# Shaping a nanobody for a glyoxalase-family protein

The target is a Bacteroidota protein of the glyoxalase/bleomycin resistance protein/dioxygenase superfamily. Its site combines a helix with neighbouring loops and strands.

Target sequence: MTFRYARHTTDLKRIEKFYTEIVGLQKLGSFEAHEEYDGIFLGIPGLDWHLEFTVSPEKPHSKFDEDDILVFYKDSPAELASMRSIIERHHIPFETPKNPYWSRYGLMISDPDGYKIMFALKHQS

Starting nanobody: QVQLVESGGGLVQAGDSLRVSCAGSGFTEDIDAIGWFRQAPGKEREFVASIDEGDDLDYADSVRGRFTISRDNAESMMYLQMNSLKPEDTAVYYCAAIRLDPEVTPPDWLKVYWGQGTQVTVSS

Co-folded model of the target and the binder:
């Protein structure tokens, strides 16, 4: 199954910088002036998912809930430690998840639009 | 007090192999994973390889198939065998022990103990 998460934003360069430099995604492509939309695709080459961000003349209308979370699972505690180091070097504050389920073995920050991003380990049974 | 001491770094030629070692001591609590990180000049410290308490292995894509992590619990030693070395592998290599403390709030529930590092230089 192929998965795309698409979201409206105000600044594609700011979003690209965050998701490439902090989250570690790659720019997979872009488009301009498609029915007055510009957009970028961010992800990992070879994987069956990616993010799409777009801008248009109209600003985003939606507000997010504190429980609206993108979760990026890391393969090991060491990779999670690497993620913490990146976040700290960029002076991005850590946040406390509203749902306490995410407080265990996870790191939460906000992206440039204020949406919650979680880096976590897969749960054990 | 936790101590991690790396050794075995040096100057080698591209294509060579090198083995670095990490001696650990002073642990009073369970460790969830041990691993290697590296920092090249002018770059950020990056993940290389790890082994968790269940012997599950994880490798950065840039080293997968060339590097092998292993450990000797009886000797409190961890090793990184580096084969087919490239100039871009030049870095200070750090040993790390990672503890996940379920009784501490984020981000401090993730604790990393670092060694002092050992220099690996790969010339062309």

The target's helical face runs from P77 to R89, flanked by D75, S76, F94, the S103–L107 stretch and H123. Numbering is sequential along each chain, without an antibody scheme. Structures and outcomes alike are computed, with nothing measured in a lab. Each design modifies the best so far, called the parent.

## 1. S50L + L110F

The binder's S50, in CDR2, hydrogen-bonds to target S76, while L110, in CDR3, rests against target L80, A81 and R84. Relative to the parent, predicted binding deteriorates sharply. No reliable pose emerges; either larger side chain could be crowding the interface.

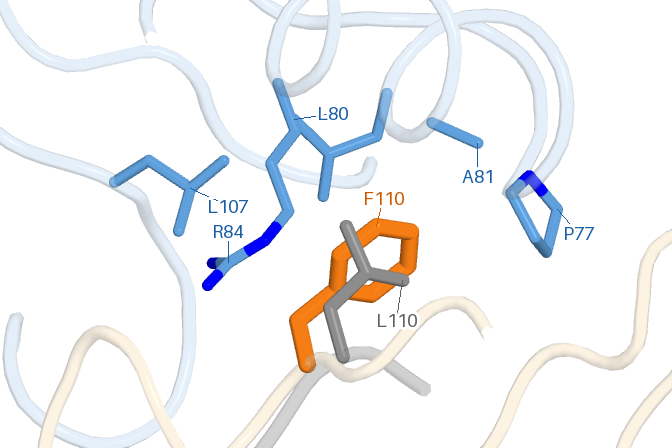
L110F near target L80, A81 and R84, with the old side chain gray, the new one orange and target residues blue. These views use one predicted model apiece and draw its polar contacts as dashes; the text counts only contacts that most of the models share.

## 2. D58L + L100P + L110P

D58, in CDR2, hydrogen-bonds to target S76; L100, in CDR3, touches target P77; L110 meets the helix. The variant's affinity is estimated to be far lower than the parent's. Its placement is uncertain, perhaps because two prolines distort CDR3.

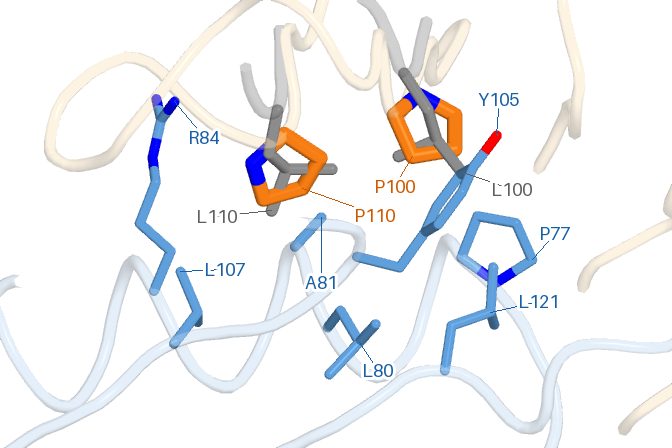
L110P and L100P near target P77, L80 and R84.

## 3. E53K + D56R + L110I

E53 and D56, in CDR2, have no stable contacts, while L110 lies against the helix. Interaction with the target is expected to be favoured, making this the new parent.

K53 remains free, but R56 reaches target H123. I110 retains leucine's contacts, including a backbone hydrogen bond to target R84, and adds target L107. The binder's D108 also gains a salt bridge to R84. Better packing or reduced negative charge could explain the gain.

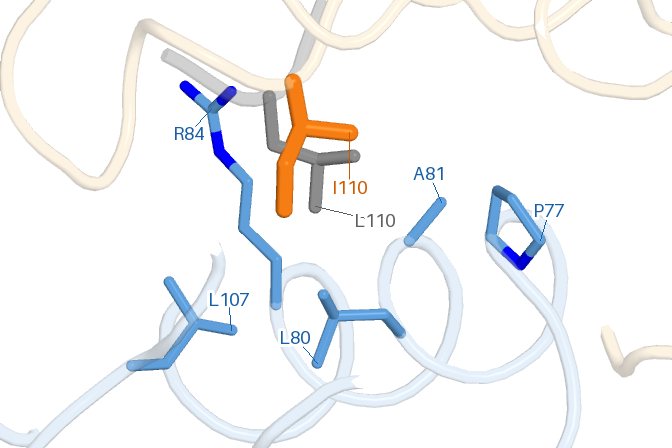
L110I beside target L80, A81, R84 and L107.

## 4. P106G

P106, in CDR3, grazes target S103, G106 and L107. Predicted binding is essentially unchanged, so the parent stays. The glycine only brushes S103, and the binder's I110 stops packing against target R84. The proline ring seems dispensable.

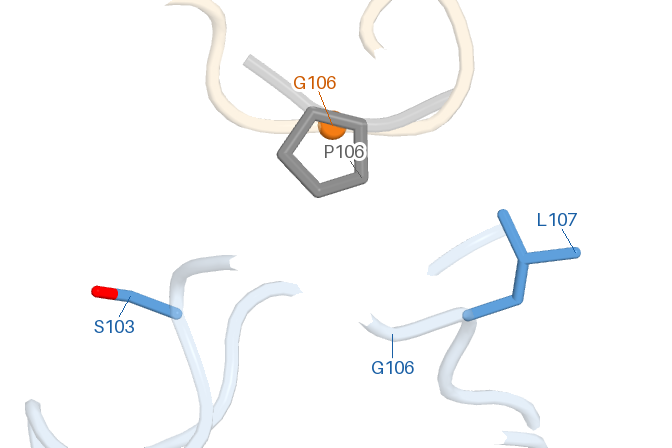
P106G beside target S103, G106 and L107.

## 5. P102R

P102, in CDR3, leans on target Y105. Estimated affinity is close to the parent's, and the substitution is not kept. Arginine makes the same contact, its charge apparently adding little.

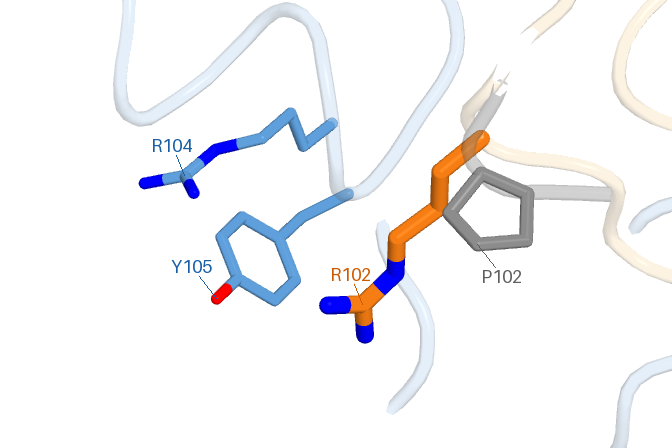
P102R beside target R104 and Y105.

## 6. S50I + I98F + W109Y

S50 hydrogen-bonds to target S76. In CDR3, I98 covers target P77 and A78, while W109 touches target L80 and Y105 and hydrogen-bonds to the backbone of target G106. Interaction is predicted to be strongly disfavoured. There is no dependable pose, possibly because positions 50 and 98 lack room for extra bulk.

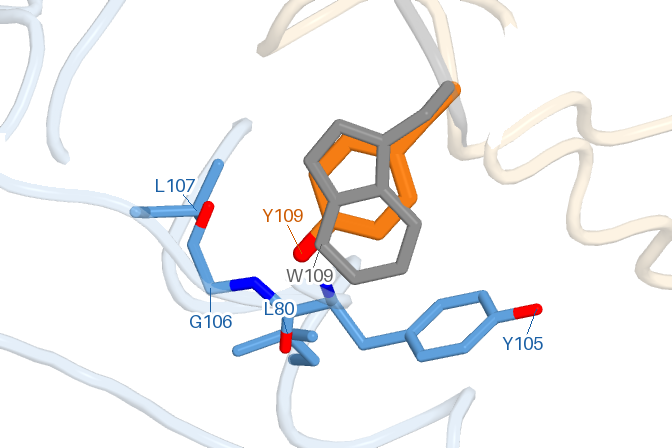
W109Y near target L80, Y105 and G106.

## 7. D58S + W109L

D58 hydrogen-bonds to target S76 but sits near the target's acidic D75 and E79. W109 spans target L80, Y105 and G106. Predicted binding improves, and both substitutions carry forward.

S58 makes only glancing contact, and L109 keeps just Y105. The binder's D32 gains contact with target P77, while D108 loses its salt bridge. Relief from charge repulsion may outweigh the lost bonds, though neither substitution is tested alone.

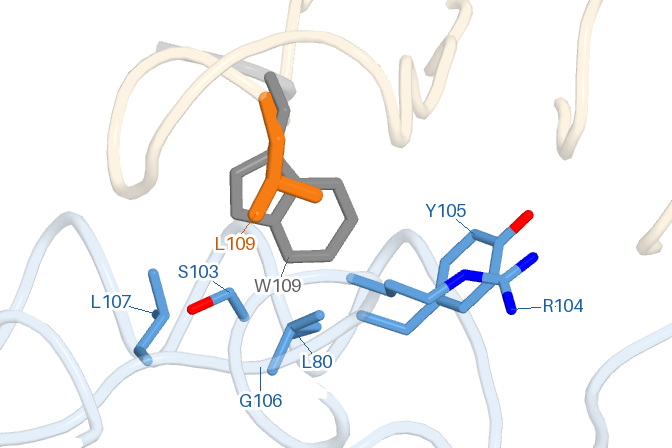
W109L beside target L80, Y105 and G106.

## 8. I110Y

I110 nestles among target L80, A81, R84 and L107. The variant's estimated affinity is far below the parent's. Tyrosine keeps L80, L107 and the backbone hydrogen bond, but no longer packs against A81 or R84. This spot appears to suit a compact aliphatic side chain better than an aromatic ring.

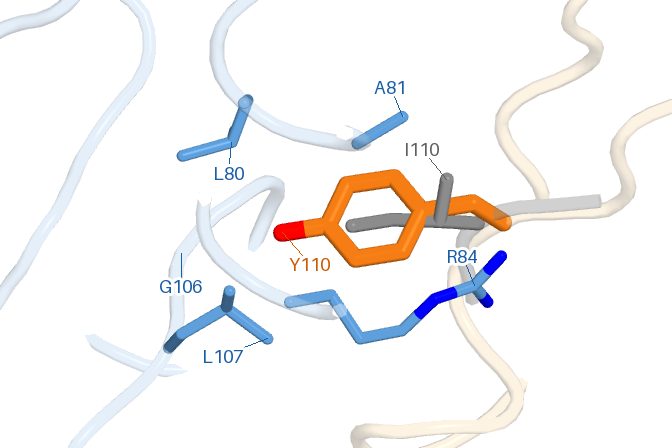
I110Y beside target L80, A81, R84 and L107.

## 9. E103D

E103, in CDR3, has no lasting target contact. Interaction is expected to be largely unaffected, and the parent stands. Aspartate is equally unengaged, as might be expected for a shorter side chain of the same charge.

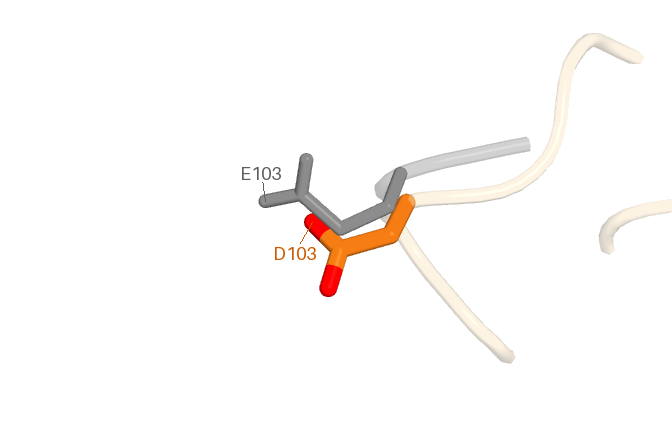
E103D, with no target residue close enough to draw.

## 10. L109N + I110L

L109 touches target Y105, and I110 bridges the helix and target L107. Predicted binding deteriorates relative to the parent.

N109 exchanges Y105 for a hydrogen bond to the backbone of target G106. L110 loses target A81, and the binder's L100 loses target P77. One polar bond probably cannot repay that much nonpolar contact.

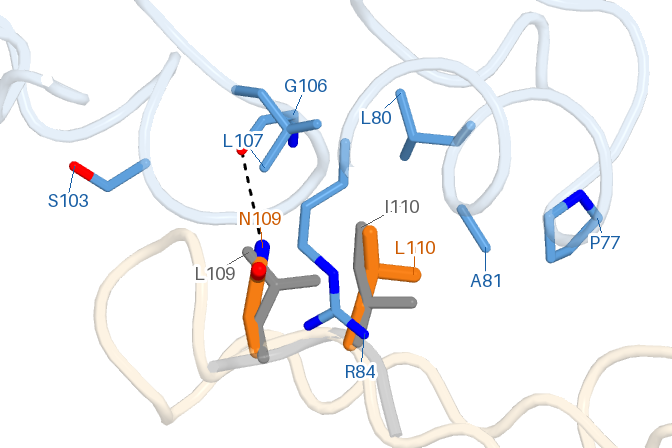
I110L and L109N near target L80, A81, R84 and G106.

## 11. R56P + I98G + L109A

R56 touches target H123, I98 covers target P77 and A78, and L109 meets target Y105. Affinity is estimated to be much lower than the parent's.

P56 and A109 lose their contacts, and G98 merely skims target A81. The pose shifts, giving hydrogen bonds from binder E44 to target H90 and binder D52 to target S76, but pulling binder F47 off target A78 and binder P102 off Y105. The trimmed side chains probably held the original orientation.

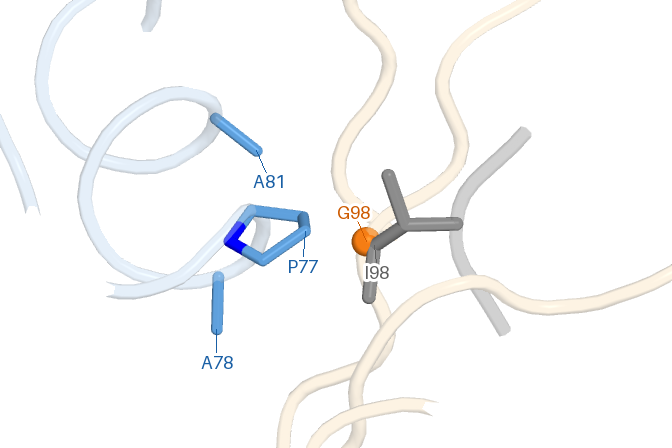
I98G near target P77, A78 and A81.

## 12. A33V + S50G + R56F

A33, in CDR1, abuts target P77; S50 bonds to target S76; R56 reaches target H123. Interaction is expected to be heavily disfavoured. No convincing pose forms, so blame is hard to assign, though valine may crowd P77.

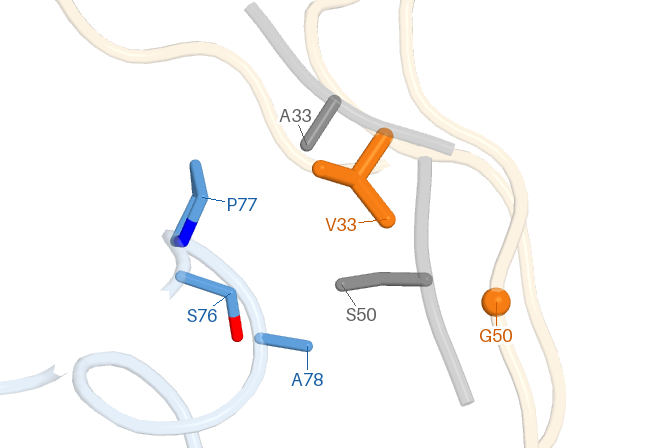
A33V and S50G near target S76, P77 and A78.

## 13. A33I + D52Y + I98Y

A33 and I98 both press on target P77, which D52 in CDR2 only grazes. Predicted binding falls steeply against the parent. The complex has no trustworthy arrangement, and three larger side chains converging on one proline suggest overpacking.

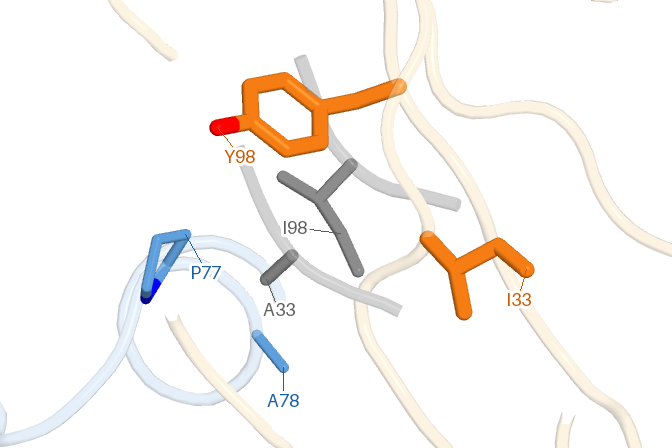
I98Y and A33I near target P77 and A78, with the variant overlaid on the earlier design's pose.

## 14. P106G

P106 again lightly touches target S103, G106 and L107, now in a parent carrying D58S + W109L. Estimated affinity is higher, and this becomes the parent.

The glycine skims target G106 and L107, and the binder's S50 loses its hydrogen bond to target S76. These contacts do not explain the gain. Since the substitution was neutral in design 4, added flexibility may help only in this setting, perhaps beside the smaller L109.

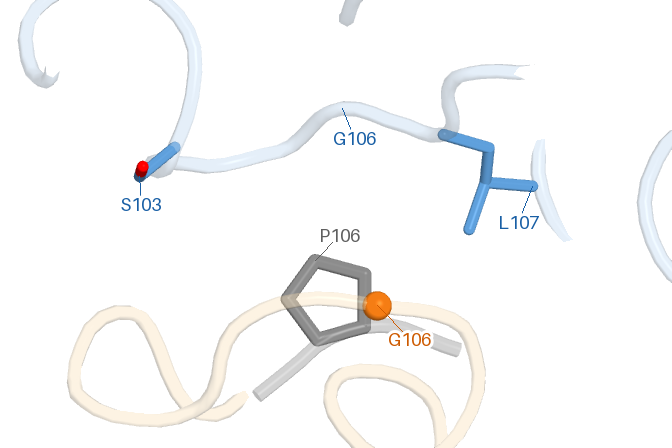
P106G beside target S103, G106 and L107.

## 15. P102F + P107F + I110Y

P102 meets target Y105. P107, also in CDR3, rests on target R84 and F94, with a backbone hydrogen bond to R84; I110 sits against the helix. Interaction is predicted to be strongly disfavoured, with no settled pose. I110Y was damaging alone and may suffice to explain this.

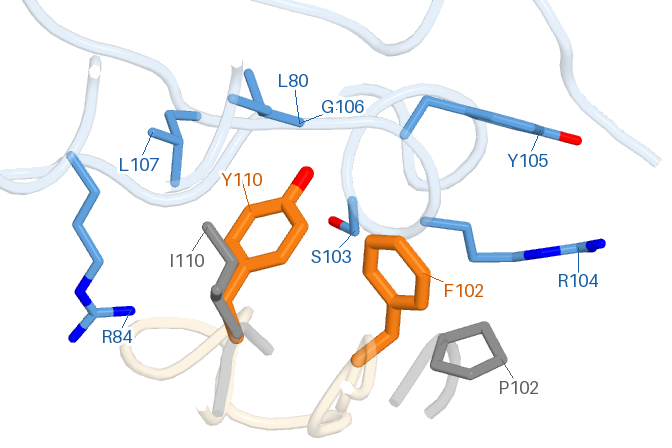
I110Y and P102F near target L80, R84 and Y105.

## 16. S50K + S58T + I110W

S50 and S58 lightly touch the target around S76, while I110 contacts target L80, A81, R84 and L107. Predicted binding is far weaker than the parent's. No credible pose results. Tryptophan probably fits poorly, as tyrosine did, though the long lysine could also interfere.

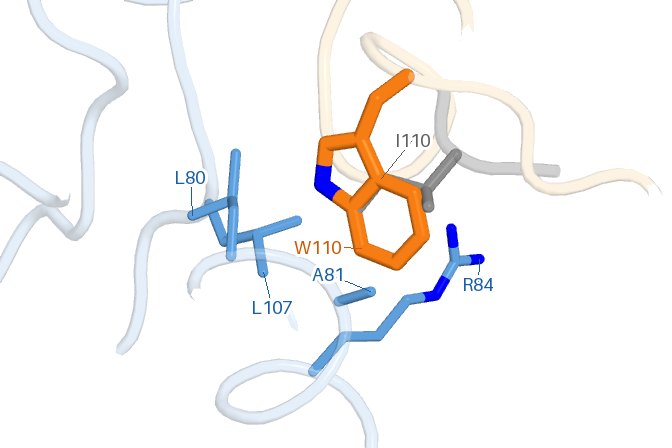
I110W near target L80, A81, R84 and L107.

## 17. D52E + P102L + P107A

D52 grazes target P77, P102 touches target Y105, and P107 contacts target R84 and F94. Estimated affinity drops far below the parent's.

E52 now packs against P77, and A107 preserves proline's contacts. However, L102 only brushes target R104, and the binder's L100 and L109 also lose Y105. Removing two prolines may loosen CDR3 enough to release that tyrosine.

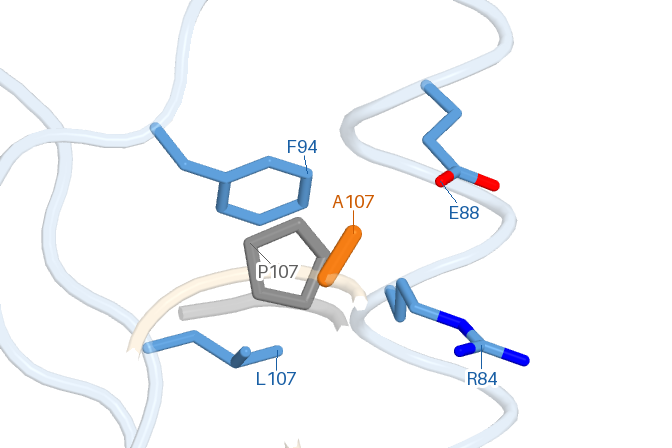
P107A beside target R84, E88 and F94.

## What this target wants

Design 14 is the best overall, combining E53K + D56R + D58S + P106G + W109L + L110I. Its modelled interface is confident, and its predicted binding is far better than the starting nanobody's.

Final sequence: QVQLVESGGGLVQAGDSLRVSCAGSGFTEDIDAIGWFRQAPGKEREFVASIDKGDRLSYADSVRGRFTISRDNAESMMYLQMNSLKPEDTAVYYCAAIRLDPEVTGPDLIKVYWGQGTQVTVSS

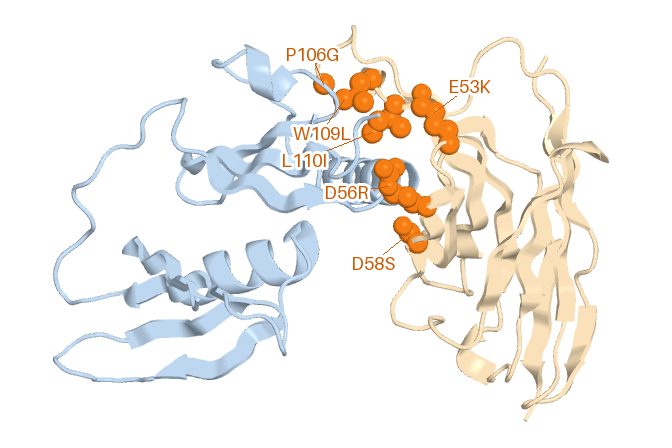
The final complex, with the target pale blue, the binder pale orange and side chains differing from the start as orange spheres.

The predictions favour a close, mostly nonpolar fit. The binder's small A33 and aliphatic I98 and L100 surround target P77, while framework F37 and F47 cover target A78. Binder L100, P102 and L109 hold target Y105. Isoleucine at 110 fits among target L80, A81, R84 and L107, and the backbones of binder P107 and I110 both bond to R84.

At the edges, binder E44 forms a salt bridge with target R89, and R56 reaches target H123. A small neutral residue at 58 appears to suit the target's acidic D75 and E79, while glycine at 106 helps in the final background.

The clearest thing to avoid is an aromatic ring at 110. With less certainty, because those substitutions came in groups, the predictions also discourage enlarging 33, 50 or 98, stripping back 98 or 109, and giving up the packing around target Y105.